Target, the chemotaxis protein CheW from Pseudomonadaceae: MNPAVASVLEPGAQSSGDSEPSQFLTFTSSRETYAIDTLCVREIIEYGQVTQVPMMPDFIRGVINLRGAVVPVIDLQARFSRGITRPGSRTCIVILEVLQDGDSQVLGIVVDSVSEVIEIDLADIKPAPVIGNRIRGDFIRGMVRVRGEFLTLLQVDQVLCVSEIAGQLH

Starting binder, an 86-residue minibinder: SNPLLDKIKEQIEEFKKDAEEQKNPELKAAWQERVKQSIAFVAFVEILEKAVSGSPALLGKINRYKARFLEVPIEEVEIARRLNSQ

Structure prediction before any mutation:
Amino acid sequence: MNPAVASVLEPGAQSSGDSEPSQFLTFTSSRETYAIDTLCVREIIEYGQVTQVPMMPDFIRGVINLRGAVVPVIDLQARFSRGITRPGSRTCIVILEVLQDGDSQVLGIVVDSVSEVIEIDLADIKPAPVIGNRIRGDFIRGMVRVRGEFLTLLQVDQVLCVSEIAGQLH
Amino acid sequence: SNPLLDKIKEQIEEFKKDAEEQKNPELKAAWQERVKQSIAFVAFVEILEKAVSGSPALLGKINRYKARFLEVPIEEVEIARRLNSQ
């Protein structure tokens, strides 16, 4: 009688959920690469017929009809004070859902092209510099280096702040 | 109650009738474009008003914007000018 008993006391591997990667959609505007969290992305469509809304700031491209719903479209290049986008063959509208004071808003942004979805470790995101930013500092969630290139992560609820848009009406 | 927006909605229906009755294709297209822009304007204003409903100052800006839209001339004058310049 030989009781060979292997006592295995191995606690399960513990992982921190605070550093888990998140997925980001990368795209270009004015030869710059930006990214947004895919959780706010609803769909991506080709740039098409956008109905202008008169007397709006130039960054309000207009509205589209998306399966019966009216969706405002923001010209991201113009929102960054770089003139209005001249649409090309790769121009897209990225449809976003953003929260404003607990209310969900669906808006589109015009981008020059959509590139890829990448995983970014949230712990690798660095704050934007205090000075020298190419866009408003409140539009920047942070910066991350990916494959030797810096990527600017957008603060979407600031870029698409509807109350600021309303305040800019004449 | 939204009297300025109601006036714009009434204009949309008037402009649709004007477009149906227009024989000149450029003038017809001008009326149709105004209808399309007015529908987009109404939809966008409704989104803005919902988003800022707790701010009398921002609602006041939107009211002035609606009033100015009612004063925007119909494209008919622009088209007549183009036809004359040929």

The site on CheW is largely nonpolar. It takes in a loop from T51 to M56, nearby I60, strand residues including V70 and P72, and the C-terminal helix and tail from V162 to H170. The binder meets it with helices 2 and 3. All structures and binding effects here are computed, and none has been measured. Each mutant is compared with the parent sequence, the best design up to that point.

## Mutant 1: R68S

Binder R68, in helix 3, lies against target M55 and H170 and hydrogen bonds to the H170 backbone. If R68S is made, binding is likely to be comparable. Serine keeps only the M55 contact, which suggests that reaching H170 adds little. The parent sequence keeps R68.

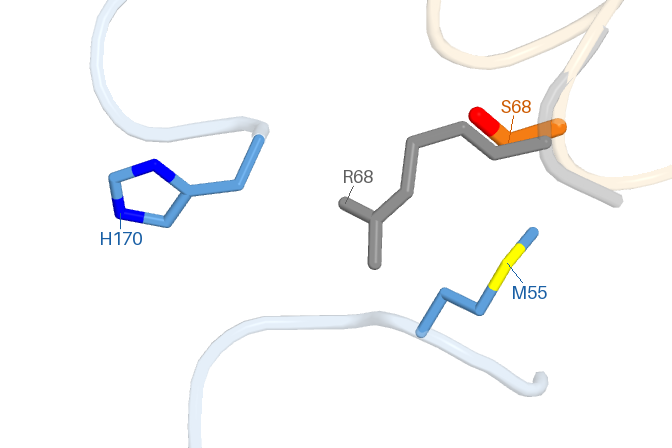
R68S beside target M55 and H170, with the old side chain gray, the new one orange and target residues blue. Dashes in these pictures mark polar contacts in a single prediction; a bond that most other predictions lack is treated as absent in the text.

## Mutant 2: K61F and I62F

In helix 3, K61 contacts target G167 and hydrogen bonds to its backbone, while I62 grazes target A166 and L169. What K61F and I62F produce is much weaker predicted binding. The complex cannot be modelled reliably, so the new contacts are unknown. Two rings may crowd the target's C-terminal end, and phenylalanine cannot replace lysine's hydrogen bond. Neither is kept.

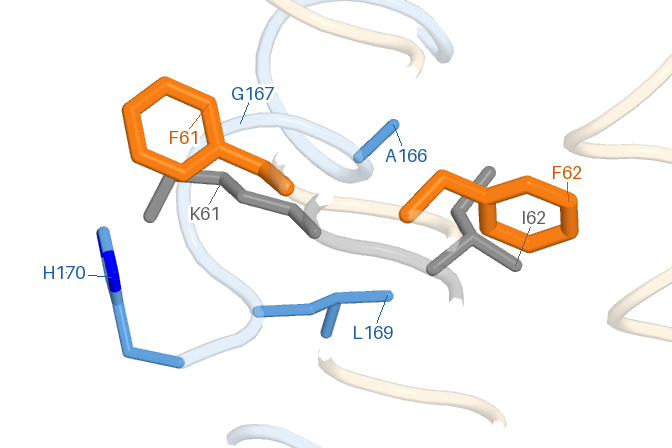
K61F and I62F with target A166, G167, L169 and H170.

## Mutant 3: Y65H

Y65, in helix 3, touches target M55, M56 and L169 and hydrogen bonds to the P54 backbone. Engagement of the target by the Y65H mutant is predicted to strengthen. Histidine holds M55 and L169 and bonds to the M55 backbone instead. Binder F41 gains target M56, and binder F44 and L48 gain target I165, so the smaller ring may let helix 2 settle closer. Y65H joins the parent sequence.

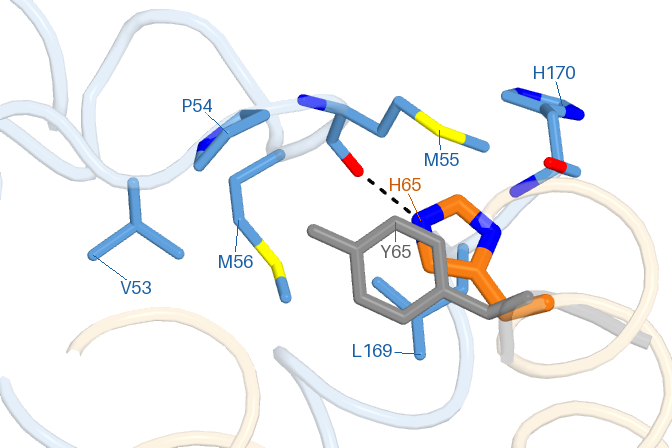
Y65H with target V53, P54, M55, M56, L169 and H170.

## Mutant 4: R68H

Binder R68 still touches target M55 and H170 and bonds to the latter's backbone. R68H yields a binder computed to be about equivalent to the parent sequence. Histidine only brushes M55, again suggesting that arginine's contacts are dispensable. R68 stays.

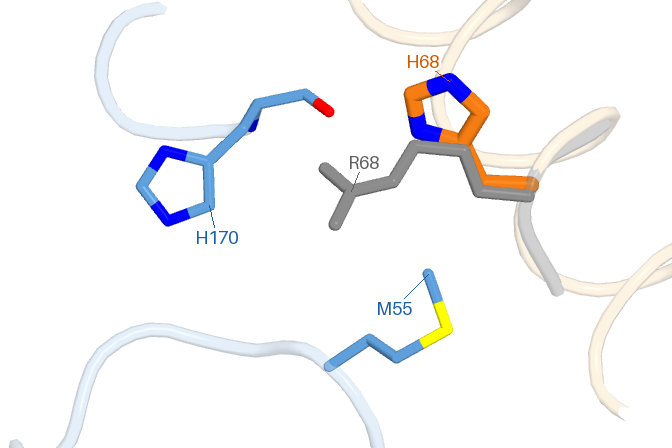
R68H with target M55 and H170.

## Mutant 5: P3E and S38F

Neither P3 in helix 1 nor S38 in helix 2 has a lasting contact with CheW. If P3E and S38F are made, binding is likely to be better. F38 rests on target P54, binder Q37 shifts from P54 to target Q52, and binder F69 lets go of P54. Aromatic rings pack well against proline, making S38F the plausible cause, although E3 could help indirectly without touching the target. Both are carried forward.

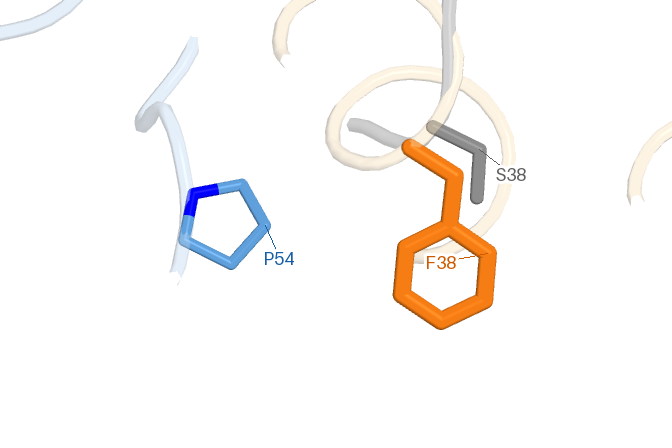
S38F with target P54.

## Mutant 6: A40D and F41L

In helix 2, A40 sits against target T51, and F41 covers target V53, P54 and M56. What A40D and F41L produce is far weaker predicted binding, with no dependable model of the complex. Aspartate may bury a charge, and leucine may cover the loop less fully than a ring, but the effects cannot be separated. Both are dropped.

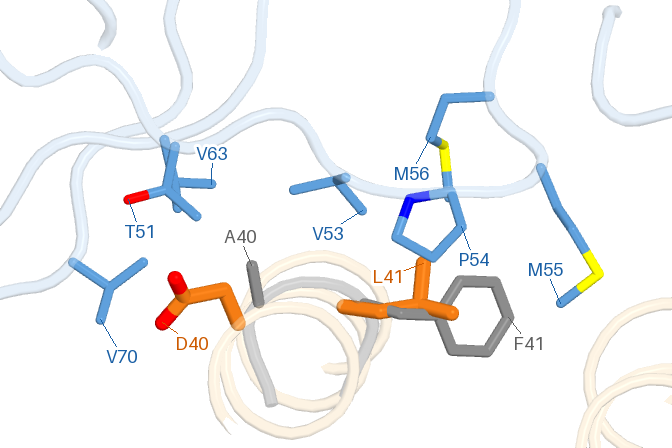
A40D and F41L with target T51, V53, P54, M55, M56, V63 and V70.

## Mutant 7: F38N and A51L

Along helix 2, F38 touches target P54 and A51 touches target V162. Engagement by the F38N and A51L mutant is predicted to fall sharply. N38 makes no stable contact, while L51 reaches target Q105 as well as V162. Binder Q37 and F69 return to target P54, but binder F41 loses it and binder A40 loses target T51. Either the missing ring or the added bulk could unseat the helix. The parent sequence stands.

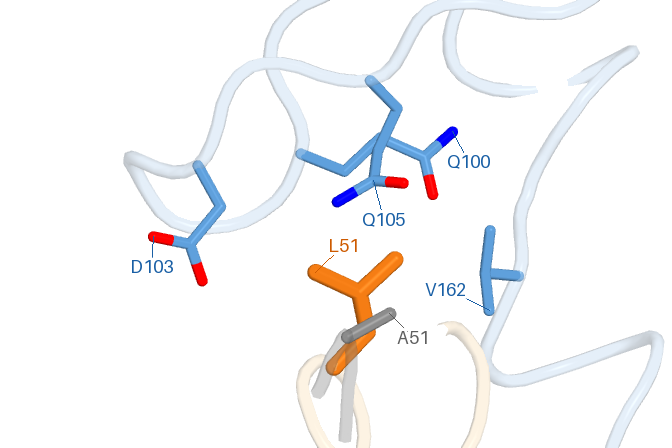
A51L with target Q100, D103, Q105 and V162.

## Mutant 8: K36R and F38L

In helix 2, K36 now only skims target T51, while F38 lies on target P54. K36R and F38L together yield a binder expected to be looser. Arginine skims T51 as lysine does, but leucine hardly reaches P54. This fits a preference for a ring at binder position 38, though no mutant tests that position alone. Neither is adopted.

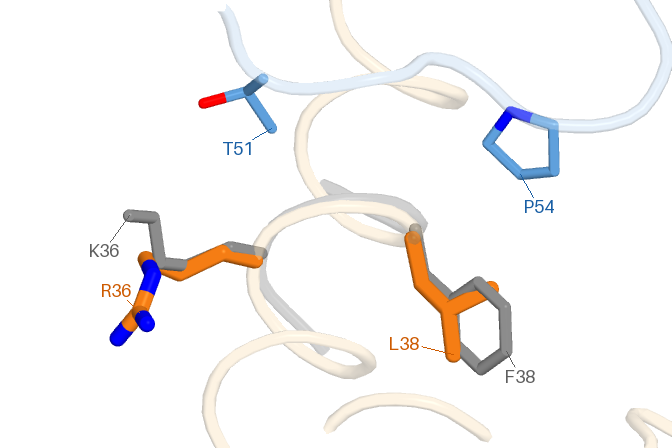
K36R and F38L with target T51 and P54.

## Mutant 9: F69M

F69, in helix 3, leans on target M55. If F69M is made, binding is likely to be poorer. Methionine touches both target P54 and M55, and binder Q37 moves from target Q52 to P54. The contacts do not explain the loss, though a flexible chain may cost more to hold in place than a ring. F69 stays.

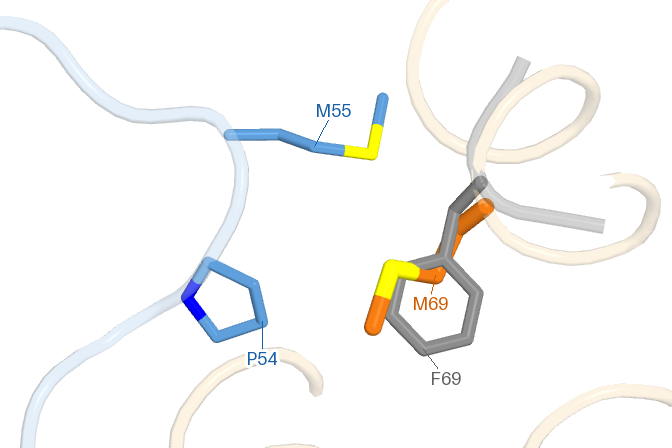
F69M with target P54 and M55.

## Mutant 10: L48S and R68L

L48 in helix 2 meets target I165, and R68 in helix 3 meets target M55 and H170. What L48S and R68L produce is much weaker computed binding. S48 only grazes target V162 and A166, as L68 does M55 and H170. Binder F44 loses target V53 and I165, although binder A40 gains target V63 and binder V72 gains target M55. Since position 68 tolerates serine and histidine, the loss of nonpolar L48 is the likelier cause, but it is not isolated. Both are discarded.

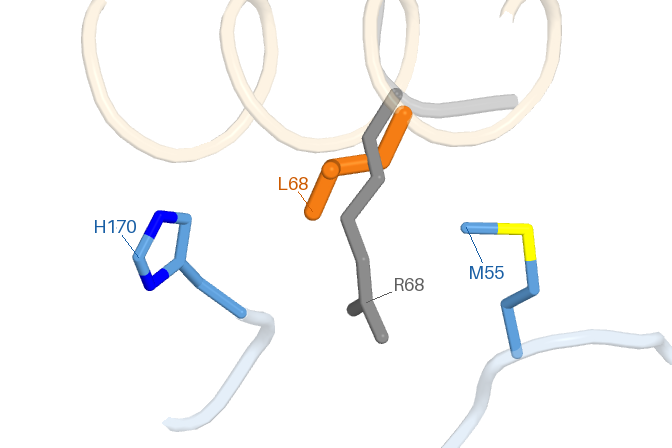
R68L with target M55 and H170.

## Mutant 11: F44W and I62V

F44, in helix 2, nestles among target V53, M56, I60, P72 and I165, and I62 in helix 3 touches target A166. Engagement by the F44W and I62V mutant is predicted to weaken. Tryptophan adds target I74 and a hydrogen bond to the target G62 backbone, but gives up M56 and I165. Valine only brushes target A166 and L169.

Helix 2 also trades contacts, losing target T51, Q52 and V70 while binder A40, I47 and L48 reach target V63, Q105 and M56, respectively. The larger ring may displace the helix, and the shorter valine may contribute. Neither is kept.

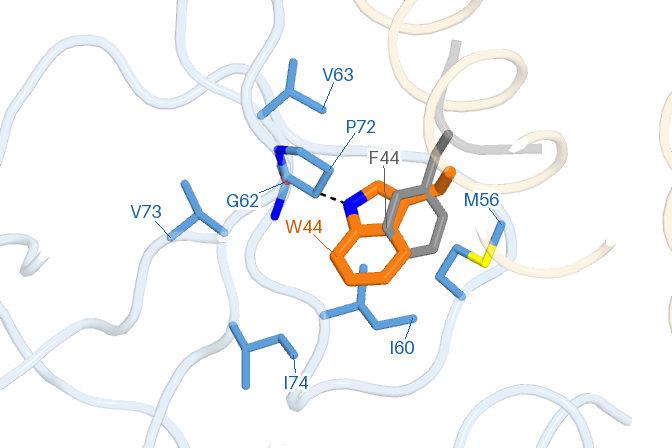
F44W with target M56, I60, G62, V63, P72, V73 and I74.

## Mutant 12: F44K

Binder F44 occupies the same nonpolar pocket, between target V53, M56, I60, P72 and I165. F44K yields a binder predicted to be far looser. No trustworthy bound arrangement emerges, probably because lysine removes the ring's packing and brings a charge among hydrophobic side chains. F44 stays.

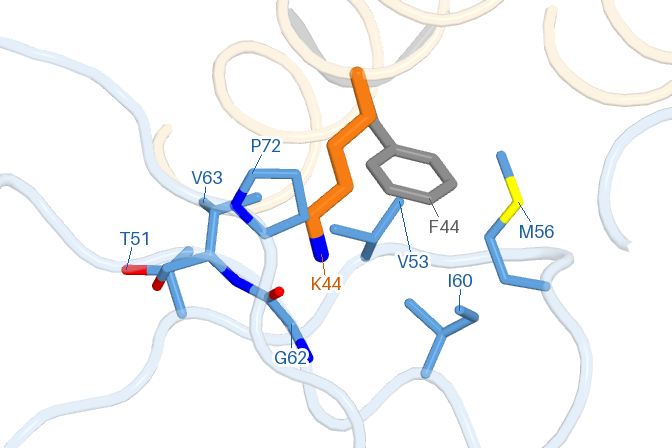
F44K laid onto the parent's pose, with target T51, V53, M56, I60, G62, V63 and P72.

## Mutant 13: E71D and I79E

E71 and I79, both in helix 3, make no consistent contact with CheW. If E71D and I79E are made, binding is likely to be better. The new residues also stay off the target, while binder Q37 and F69 regain target P54. Direct contacts do not account for the gain, which may come from altered charge or helix positioning. Both enter the parent sequence.

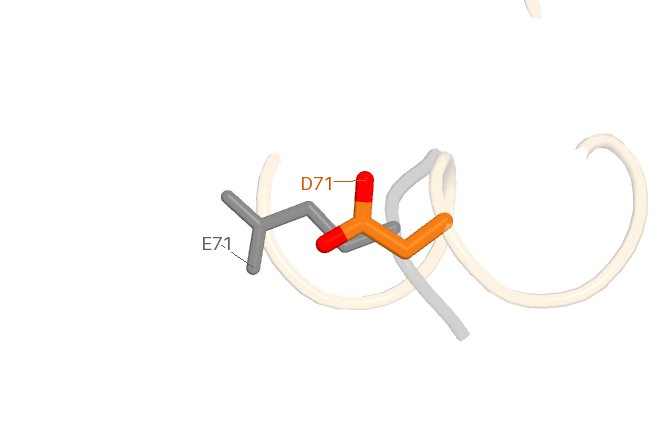
E71D, with no target residue close enough to draw.

## Mutant 14: R34M and R68T

R34 in helix 2 lightly touches target P54, and R68 in helix 3 lies against target M55 and H170. What R34M and R68T produce is much weaker predicted binding. M34 has no lasting contact, whereas T68 keeps both partners and hydrogen bonds to H170. These small changes do not explain so large a loss. The tolerance of R68S and R68H points tentatively to R34M, though threonine is also a poor helix former. Both are dropped.

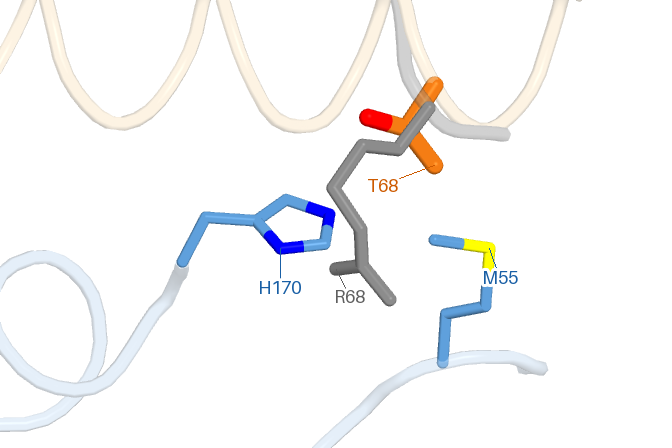
R68T with target M55 and H170.

## Mutant 15: N63D and F69M

In helix 3, N63 has no regular partner on CheW, and F69 now touches target P54 and M55. Engagement by the N63D and F69M mutant is predicted to drop steeply. M69 keeps both contacts and D63 gains none, so the contacts offer no explanation. F69M is unfavorable alone in mutant 9, and the larger loss here may reflect N63D or the changed parent sequence. Neither is retained.

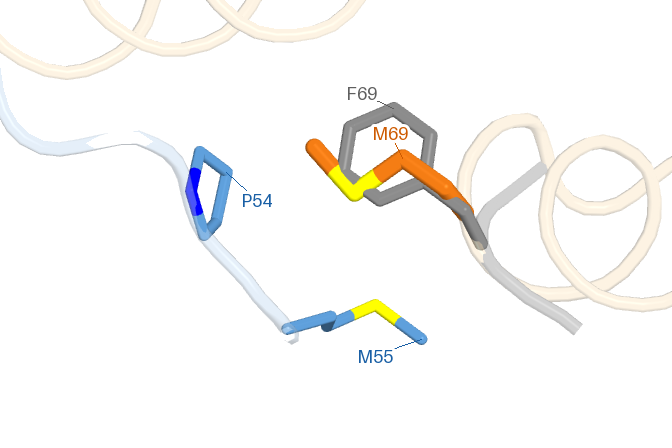
F69M with target P54 and M55.

## The resulting design

The best design carries P3E, S38F, Y65H, E71D and I79E, and is predicted, with a confidently modelled interface, to bind far better than the start.

Final sequence: SNELLDKIKEQIEEFKKDAEEQKNPELKAAWQERVKQFIAFVAFVEILEKAVSGSPALLGKINRHKARFLDVPIEEVEEARRLNSQ

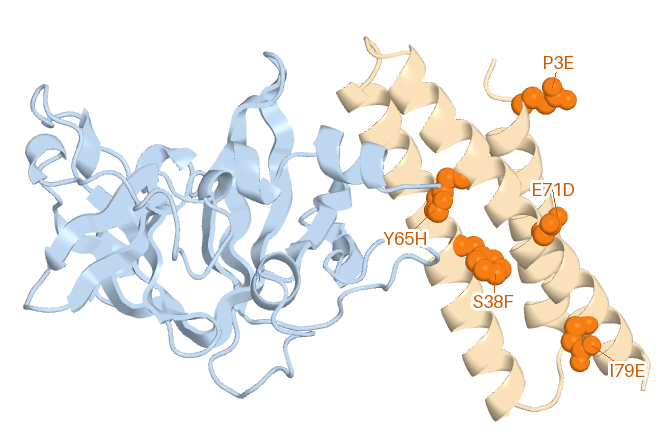
The final complex, with CheW pale blue, the binder pale orange and side chains that differ from the start as orange spheres.

The predictions favor a nonpolar face on binder helix 2, centered on F44 in the pocket of target V53, M56, I60, V63, P72 and I165. Around it, they favor rings at binder positions 38 and 41 near target P54, although F38 has no steady contact in the final model. They also favor leucine at 48 against target I165, and alanines at 40 and 51 against target T51 and V162. These surrounding preferences are inferred from paired substitutions.

On helix 3, the predictions favor H65, bonded to the target M55 backbone, and F69 against target P54 and M55, with K61 and I62 retained beside target G167 and A166. Binder position 68 accepts serine or histidine, and the acidic pair D71 and E79 appears to help from outside the interface.

The clearest things to avoid in the binder are lysine at 44 and methionine at 69. The paired mutants also argue, less directly, against tryptophan at 44, a charge at 40, a small polar residue at 48, added bulk at 51, 61 and 62, and replacing R34.